Researcher: The target is acyl carrier protein from Thermotogota: MRDLEIYEIVKGIIVKRMGVSASTVLPQSSLTEDIGADSLELVDLMMDLEEILGIRIENSELSDVETVRDVVNLIESKRRVSV

The starting nanobody, numbered sequentially, is: QVQLVESGGGPVEAGGSLRLSCAASGRTSIDLDMAWFRQAPGKEREFLSVLNQKRGTTSIADSVKGRFTMSRDPAKITVYLQMNGLKPEDTAVYYCAARNANEIVYYNAPESYDDWGQGTQVTVSS

Folding the sequences together gives this model.
């Protein structure tokens, strides 16, 4: 249930910030190639997630993100450690 | 490597405006992010704004939003910082910086940038 909640939060922010159809935001979707975020938009998205979810994402972790699933997995790992 | 040259700084009275320019040369490409930072005496370098050259998208720091605007000339790989409503606290050396837009790193940290200009002084008198 937490995984689905995080996925829906991430999807909602992507749809809002990028103006894409919810149907294009799949776990395997590439943030850059499928959703079309440029370098600034991707960082802005991650900063929004940091703020909303109260987590800190390091540059080394940010550079490893490619897909929506990567974002969700990163957030899950951060919240598990923080609890 | 990218060479960056800032211009347009100088003295200005409070409430005035300035337009800074930064021209990029050398190994430039459409995959370039260019940013403005400033450093006041005794303070850390402060992020102001960043622009993605390929798409022209920008982000701007909350502290200057509404007063500063970043833009580009895509034909020349040149970015501008329009500064309106200048205040004495805007007095600083203003720096242009550049990085590879394919690297996904925080754009508001000075360490994320590979190339820097020499800086241009802006002095706002009361």

Modeller: Every structure and outcome here is a computational prediction, unconfirmed by experiment.

Researcher: With V50L/S59V, how would the binder fare against the starting design?

Modeller: It is predicted to do worse, so the start remains the incumbent. In CDR2, L50 rests on target L40 as valine does, while position 59 trades a faint touch on target D44 for one on L40. Binder T57 loses its hydrogen bond to target D38, and binder Y106 leaves target V43. The added bulk may shift the fit.

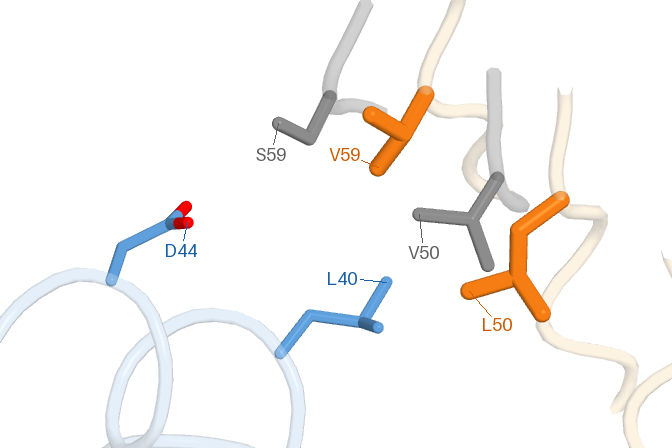
V50L/S59V beside target L40 and D44, with old side chains gray, new ones orange and target residues blue. Throughout, dashed lines are the polar contacts of just the one model drawn; a bond that most other predictions lack is treated as absent in the text.

Researcher: Would S59G/Y106M be worth keeping?

Modeller: No, predicted binding falls sharply, with no reliable docking. Binder S59 only grazes the target, but Y106 in CDR3 lies against target V43, M47, I57, N59 and L62, and hydrogen-bonds to E50 and the I57 backbone. Methionine lacks both ring and hydroxyl, making it the likelier cause, though the mutations come together.

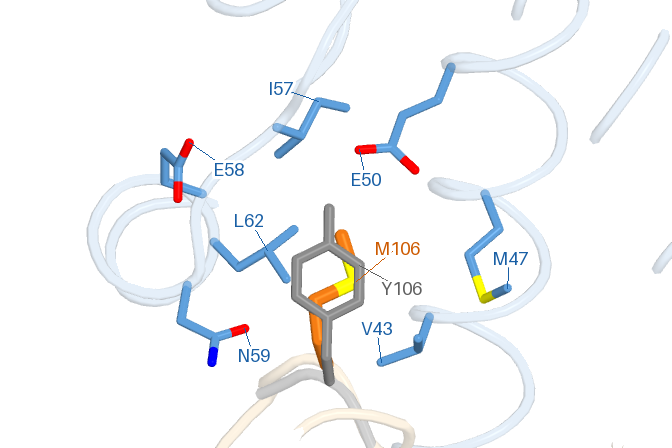
Y106M with target residues including V43, M47, E50 and I57.

Researcher: Would you expect A109E/S112N to loosen the hold?

Modeller: No, the modelled hold tightens, and this variant becomes the incumbent. Neither original CDR3 residue has a steady contact. Now E109 hydrogen-bonds to target N59, N112 brushes it, and binder D33 settles against target L40. Longer polar side chains plausibly extend the interface, but their shares cannot be separated.

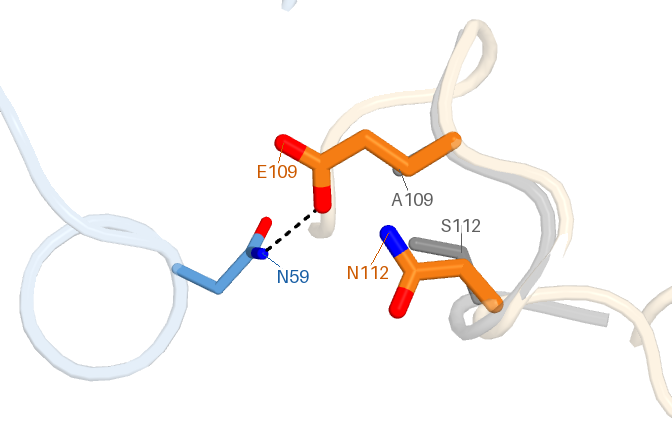
A109E/S112N near target N59.

Researcher: Does N52E/Y106F increase binding, decrease it or leave it unchanged?

Modeller: Predicted binding decreases greatly, and no dependable complex forms. Binder N52 in CDR2 sits against target D38 and L40, so glutamate would put one acid beside another. F106 keeps the ring but lacks the hydroxyl for target E50. Either could be responsible.

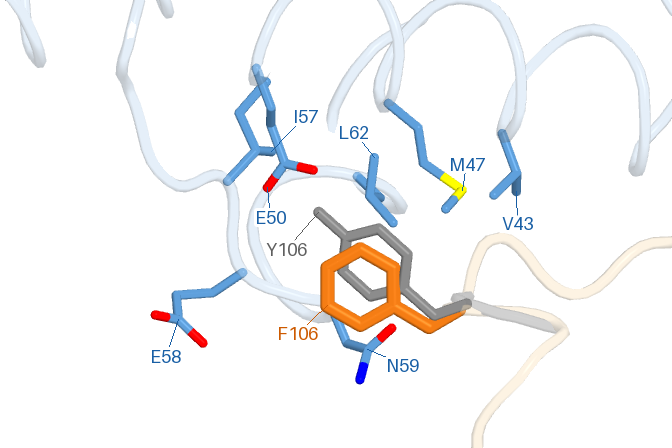
Y106F overlaid on the incumbent's pose, near target M47, E50 and I57.

Researcher: True or false: T57I/V105I/Y106F makes a weaker binder.

Modeller: True, much weaker in the prediction, with its placement uncertain. Isoleucine cannot make binder T57's hydrogen bond to target D38, and F106 again cannot bond to target E50. Binder V105, which leans on target N59, also grows. The polar losses are plausible causes, but neither is isolated.

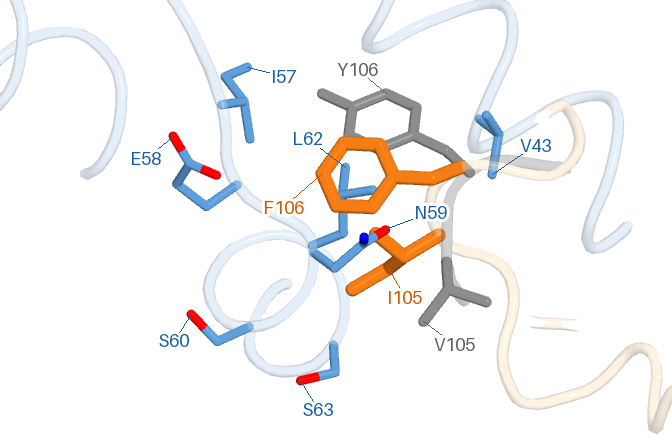
Y106F/V105I overlaid on the incumbent's pose, near target V43, N59 and L62.

Researcher: How would N52S compare with the incumbent?

Modeller: It is expected to bind less well. Serine keeps asparagine's contact with target L40 but loses the packing on D38, and binder D33 slips off L40. The shorter side chain may fill this spot less well.

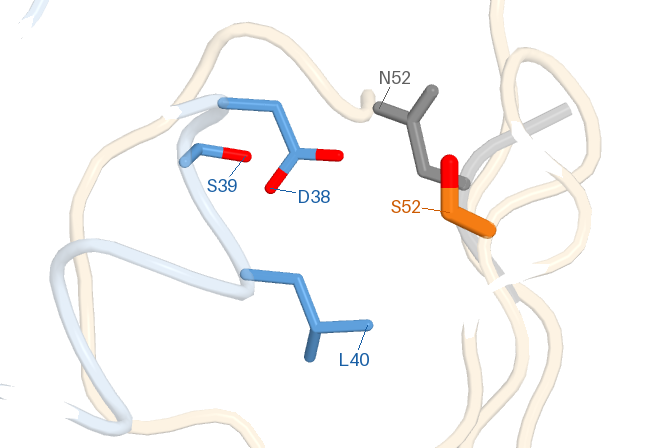
N52S beside target D38, S39 and L40.

Researcher: Would T58D/A101I/Y106N be worth adopting?

Modeller: No, computed binding drops steeply and the docking becomes unreliable. Binder T58 in CDR2 just brushes target L40, while A101 in CDR3 bonds to target S39 through its backbone. The variant adds an acid near an acidic surface, bulk near S39, and an asparagine probably too short to replace Y106. Any of these could contribute.

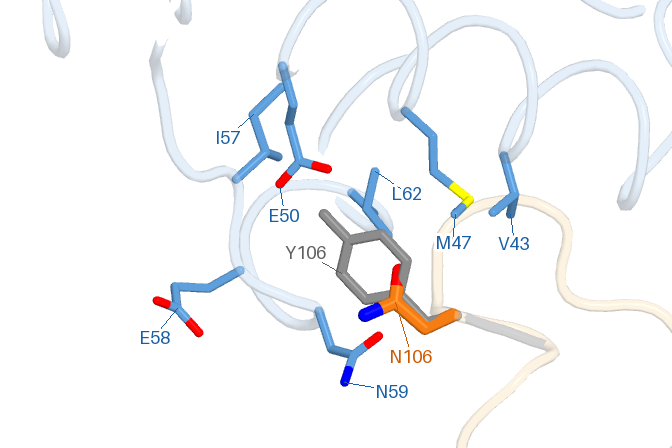
Y106N overlaid on the incumbent's pose, near target V43, M47 and E50.

Researcher: Would R55G loosen the hold?

Modeller: No, the predicted hold is about the same, and the incumbent stays. Binder R55 in CDR2 forms salt bridges with target D38 and E41 and a hydrogen bond to the G36 backbone, whereas glycine makes no steady contact. Perhaps exposure to water and the cost of ordering a long side chain offset those bonds.

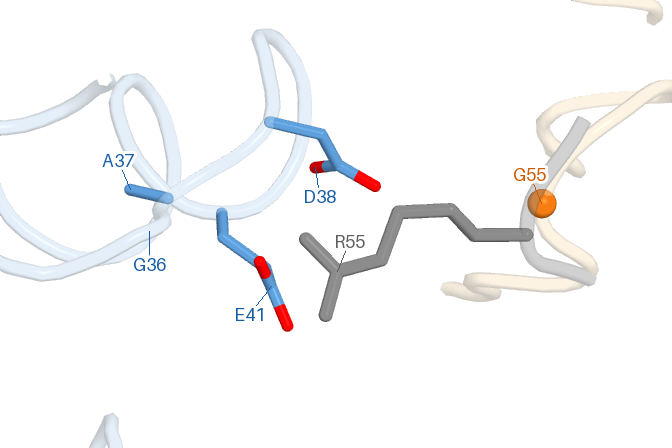
R55G near target G36, D38 and E41.

Researcher: How would you classify the effect of D33L/N52D/A101R on binding?

Modeller: As a predicted decrease. In CDR1, L33 gives up aspartate's hydrogen bond to target S39 and only skims L40. Binder D52 bonds to S39 instead, but R101 loses alanine's backbone bond there, and binder R55 loses its salt bridges. Since removing R55 costs little, the disturbance around target D38 and S39 may matter more.

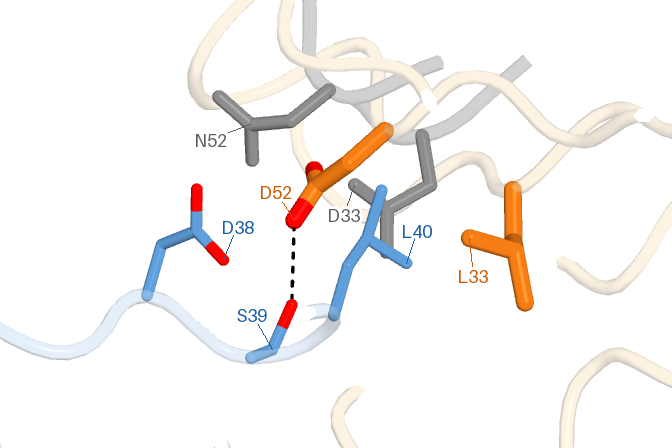
N52D/D33L beside target D38, S39 and L40.

Researcher: True or false: D33N weakens the binder.

Modeller: False, it is predicted to bind more strongly and becomes the incumbent. Asparagine keeps the hydrogen bond to target S39 and the packing on L40, so the contacts don't explain the gain. Shedding a negative charge near target D38 and E41 plausibly eases repulsion.

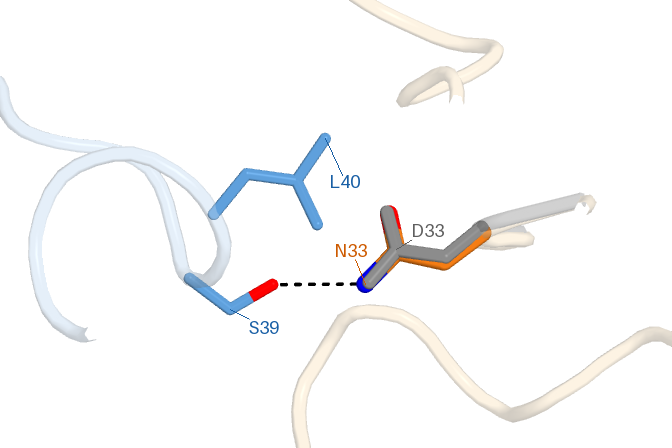
D33N beside target S39 and L40.

Researcher: How would Y106N/Y107F/N112A fare against that incumbent?

Modeller: Far worse by prediction, with no trustworthy docking. Binder Y107 in CDR3 covers target L40, V43, D44 and M47, and phenylalanine cannot make its hydrogen bond to D44. Binder N112 only brushes target N59. Shrinking Y106 probably sacrifices the most, although this variant cannot establish that.

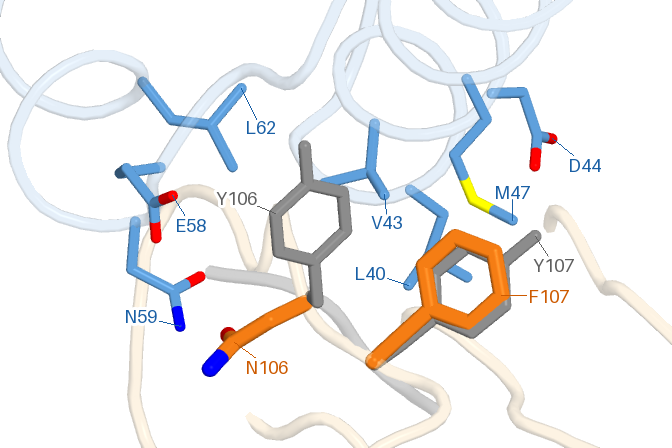
Y106N/Y107F overlaid on the incumbent's pose, near target L40, D44, M47 and N59.

Researcher: Would Y106R alone be worth keeping?

Modeller: No, modelled binding declines, though the complex holds together. Arginine forms a salt bridge with target E50 and keeps the bonds to I57 and N59, but leaves V43 and L62 and approaches the like-charged R56. Binder N52 gains a hydrogen bond to target D38, while binder N33 and T57 lose theirs and V50 leaves target L40. Binder framework D62 also nears target E51, another like charge. These costs apparently outweigh the gains here.

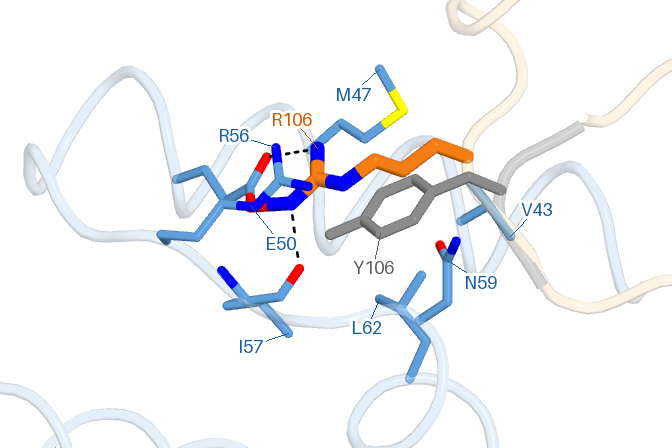
Y106R among target M47, E50, R56 and I57.

Researcher: Would N52S loosen the hold now that the binder carries N33?

Modeller: Yes, the predicted loss is large this time. Serine stays on target L40 and replaces asparagine's packing on D38 with a hydrogen bond. The contacts don't account for so large a drop, but both backgrounds favor asparagine.

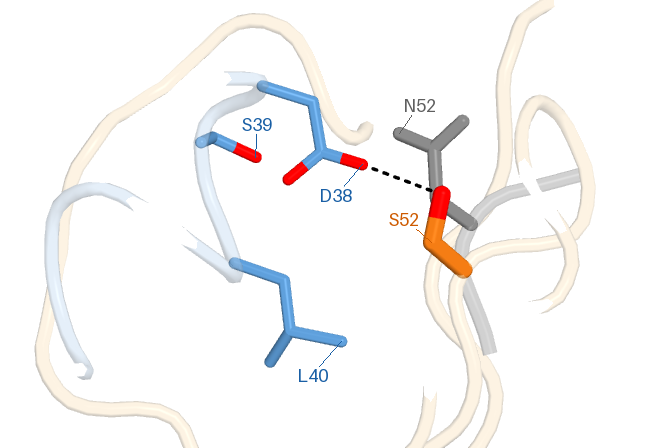
N52S with target D38, S39 and L40.

Researcher: Is binding increased, decreased or unchanged with N52R/V105M/Y106F?

Modeller: Greatly decreased in the model, which finds no convincing placement. Arginine might complement target D38 yet be too large for binder N52's spot. M105 puts a longer side chain by target N59, and F106 forfeits the bond to target E50. Every variant with F106 so far loses its docking, but always with other mutations present.

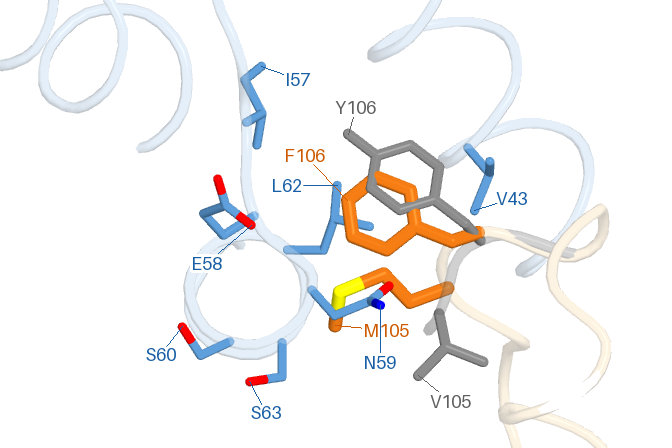
Y106F/V105M overlaid on the incumbent's pose, near target I57, N59 and L62.

Researcher: True or false: N108D gives a weaker binder.

Modeller: True, computed binding is much weaker. Both residues at this CDR3 position merely graze target M47, so the contacts offer no explanation. Extra negative charge facing an acidic target may be costly in this particular background.

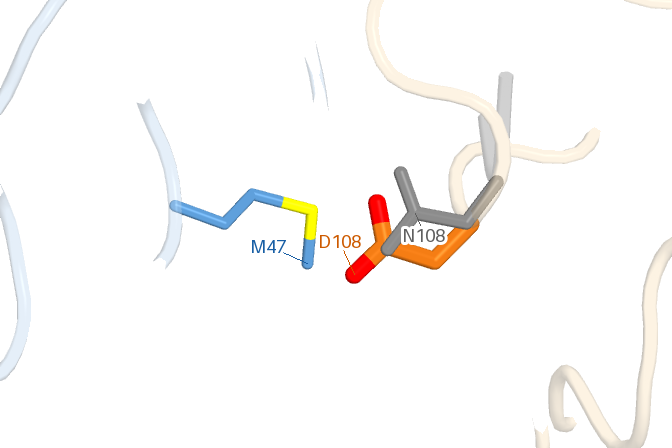
N108D beside target M47.

Researcher: Where would V105S/N112D stand relative to the incumbent?

Modeller: It is expected to fall far behind. Binder S105 swaps valine's packing on target N59 for glancing contacts with V43, N59 and L62, while D112 still only brushes N59. Binder N33, T57 and A101 lose hydrogen bonds to target S39 or D38, and binder N52 and N102 pick up others. Lost packing or added charge could be unsettling the fit.

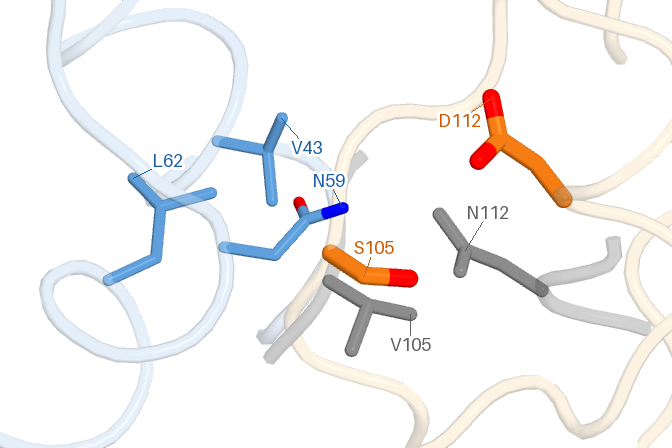
V105S/N112D near target V43, N59 and L62.

Researcher: Would N33V/S59G be worth keeping?

Modeller: Not especially, as predicted binding hardly moves, and the incumbent stays. Binder V33 keeps the packing on target L40 without the hydrogen bond to S39, and G59 loses serine's slight touch on target D44. Binder T57 gains packing on target D38, L40 and E41, which may compensate. The S39 bond looks dispensable.

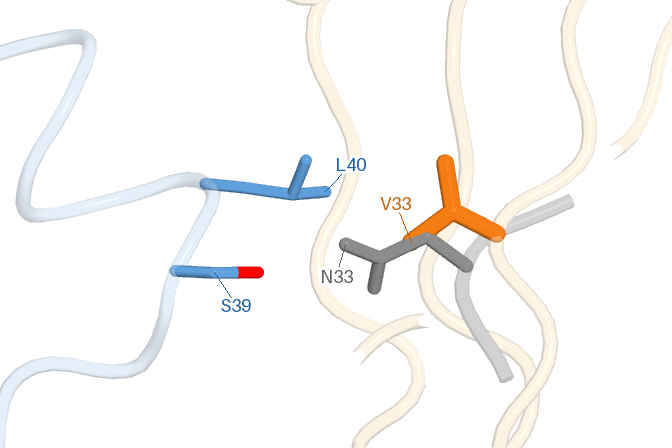
N33V beside target S39 and L40.

Researcher: Would you expect Y106R/Y107F/N108D to loosen the hold?

Modeller: No, the predicted hold tightens, and this becomes the incumbent. Binder R106 again bridges to target E50 despite nearby R56. F107 keeps tyrosine's packing without its hydrogen bond to target D44, and D108 now rests against target M47. Binder N52 bonds to target D38 but leaves L40, and binder N33 loses its contacts.

Y106R and N108D each rank worse alone, so context matters. Their opposite charges may balance, or F107 may let the loop settle differently, but Y107F never appears alone.

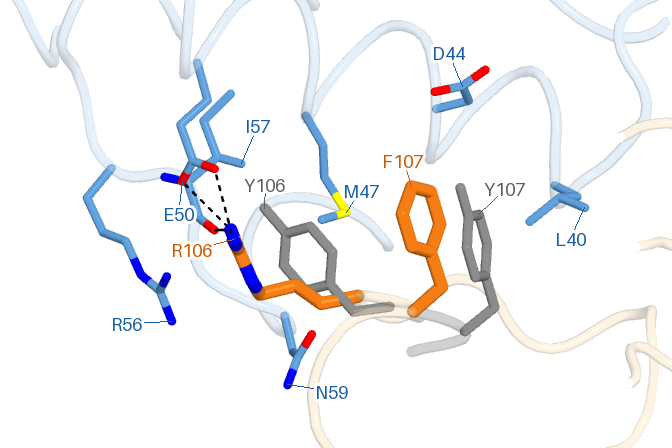
Y106R/Y107F among target L40, D44, M47, E50 and R56.

Researcher: Which design is best overall?

Modeller: That last variant, which carries D33N/Y106R/Y107F/N108D/A109E/S112N. It is predicted to bind far better than the start, with a confidently modelled interface: QVQLVESGGGPVEAGGSLRLSCAASGRTSIDLNMAWFRQAPGKEREFLSVLNQKRGTTSIADSVKGRFTMSRDPAKITVYLQMNGLKPEDTAVYYCAARNANEIVRFDEPENYDDWGQGTQVTVSS

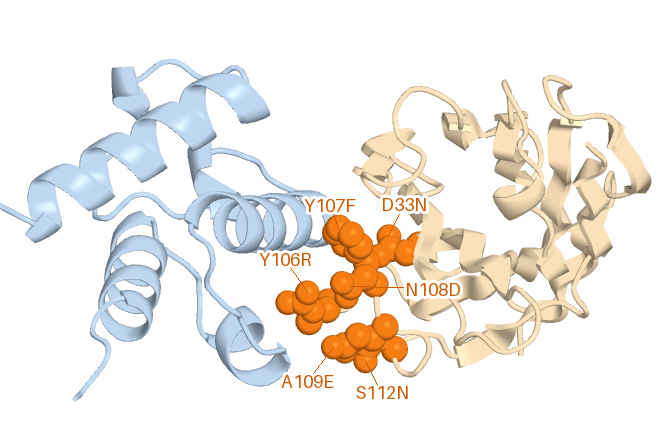
The whole final complex, with the target pale blue, the binder pale orange and side chains that differ from the start as orange spheres.

Researcher: What does this target want from a binder?

Modeller: The predictions favor nonpolar cover for target L40, V43, M47 and L62, with polar partners for the surrounding acids. In binder CDR3, that means an aromatic at 107, with I104 on target L62 and V105 on target N59. Position 106 seems to need a long side chain with a hydrogen-bond donor for target E50: tyrosine, or arginine when accompanied by F107 and D108. Binder E109 bonds to target N59 and, in the final design, forms a salt bridge with target R56.

In CDR2, they favor keeping V50 on target L40, and N52 and T57 at target D38, while the salt bridges of binder R55 appear optional. In CDR1, neutral asparagine is preferred to aspartate at 33.

They disfavor serine at binder position 52, aspartate at 108 on its own, and the combinations carrying methionine, phenylalanine or asparagine at 106. Added acids look best placed where they have a partner, and mutations are best judged together, since those that rank worse alone can belong to a better design.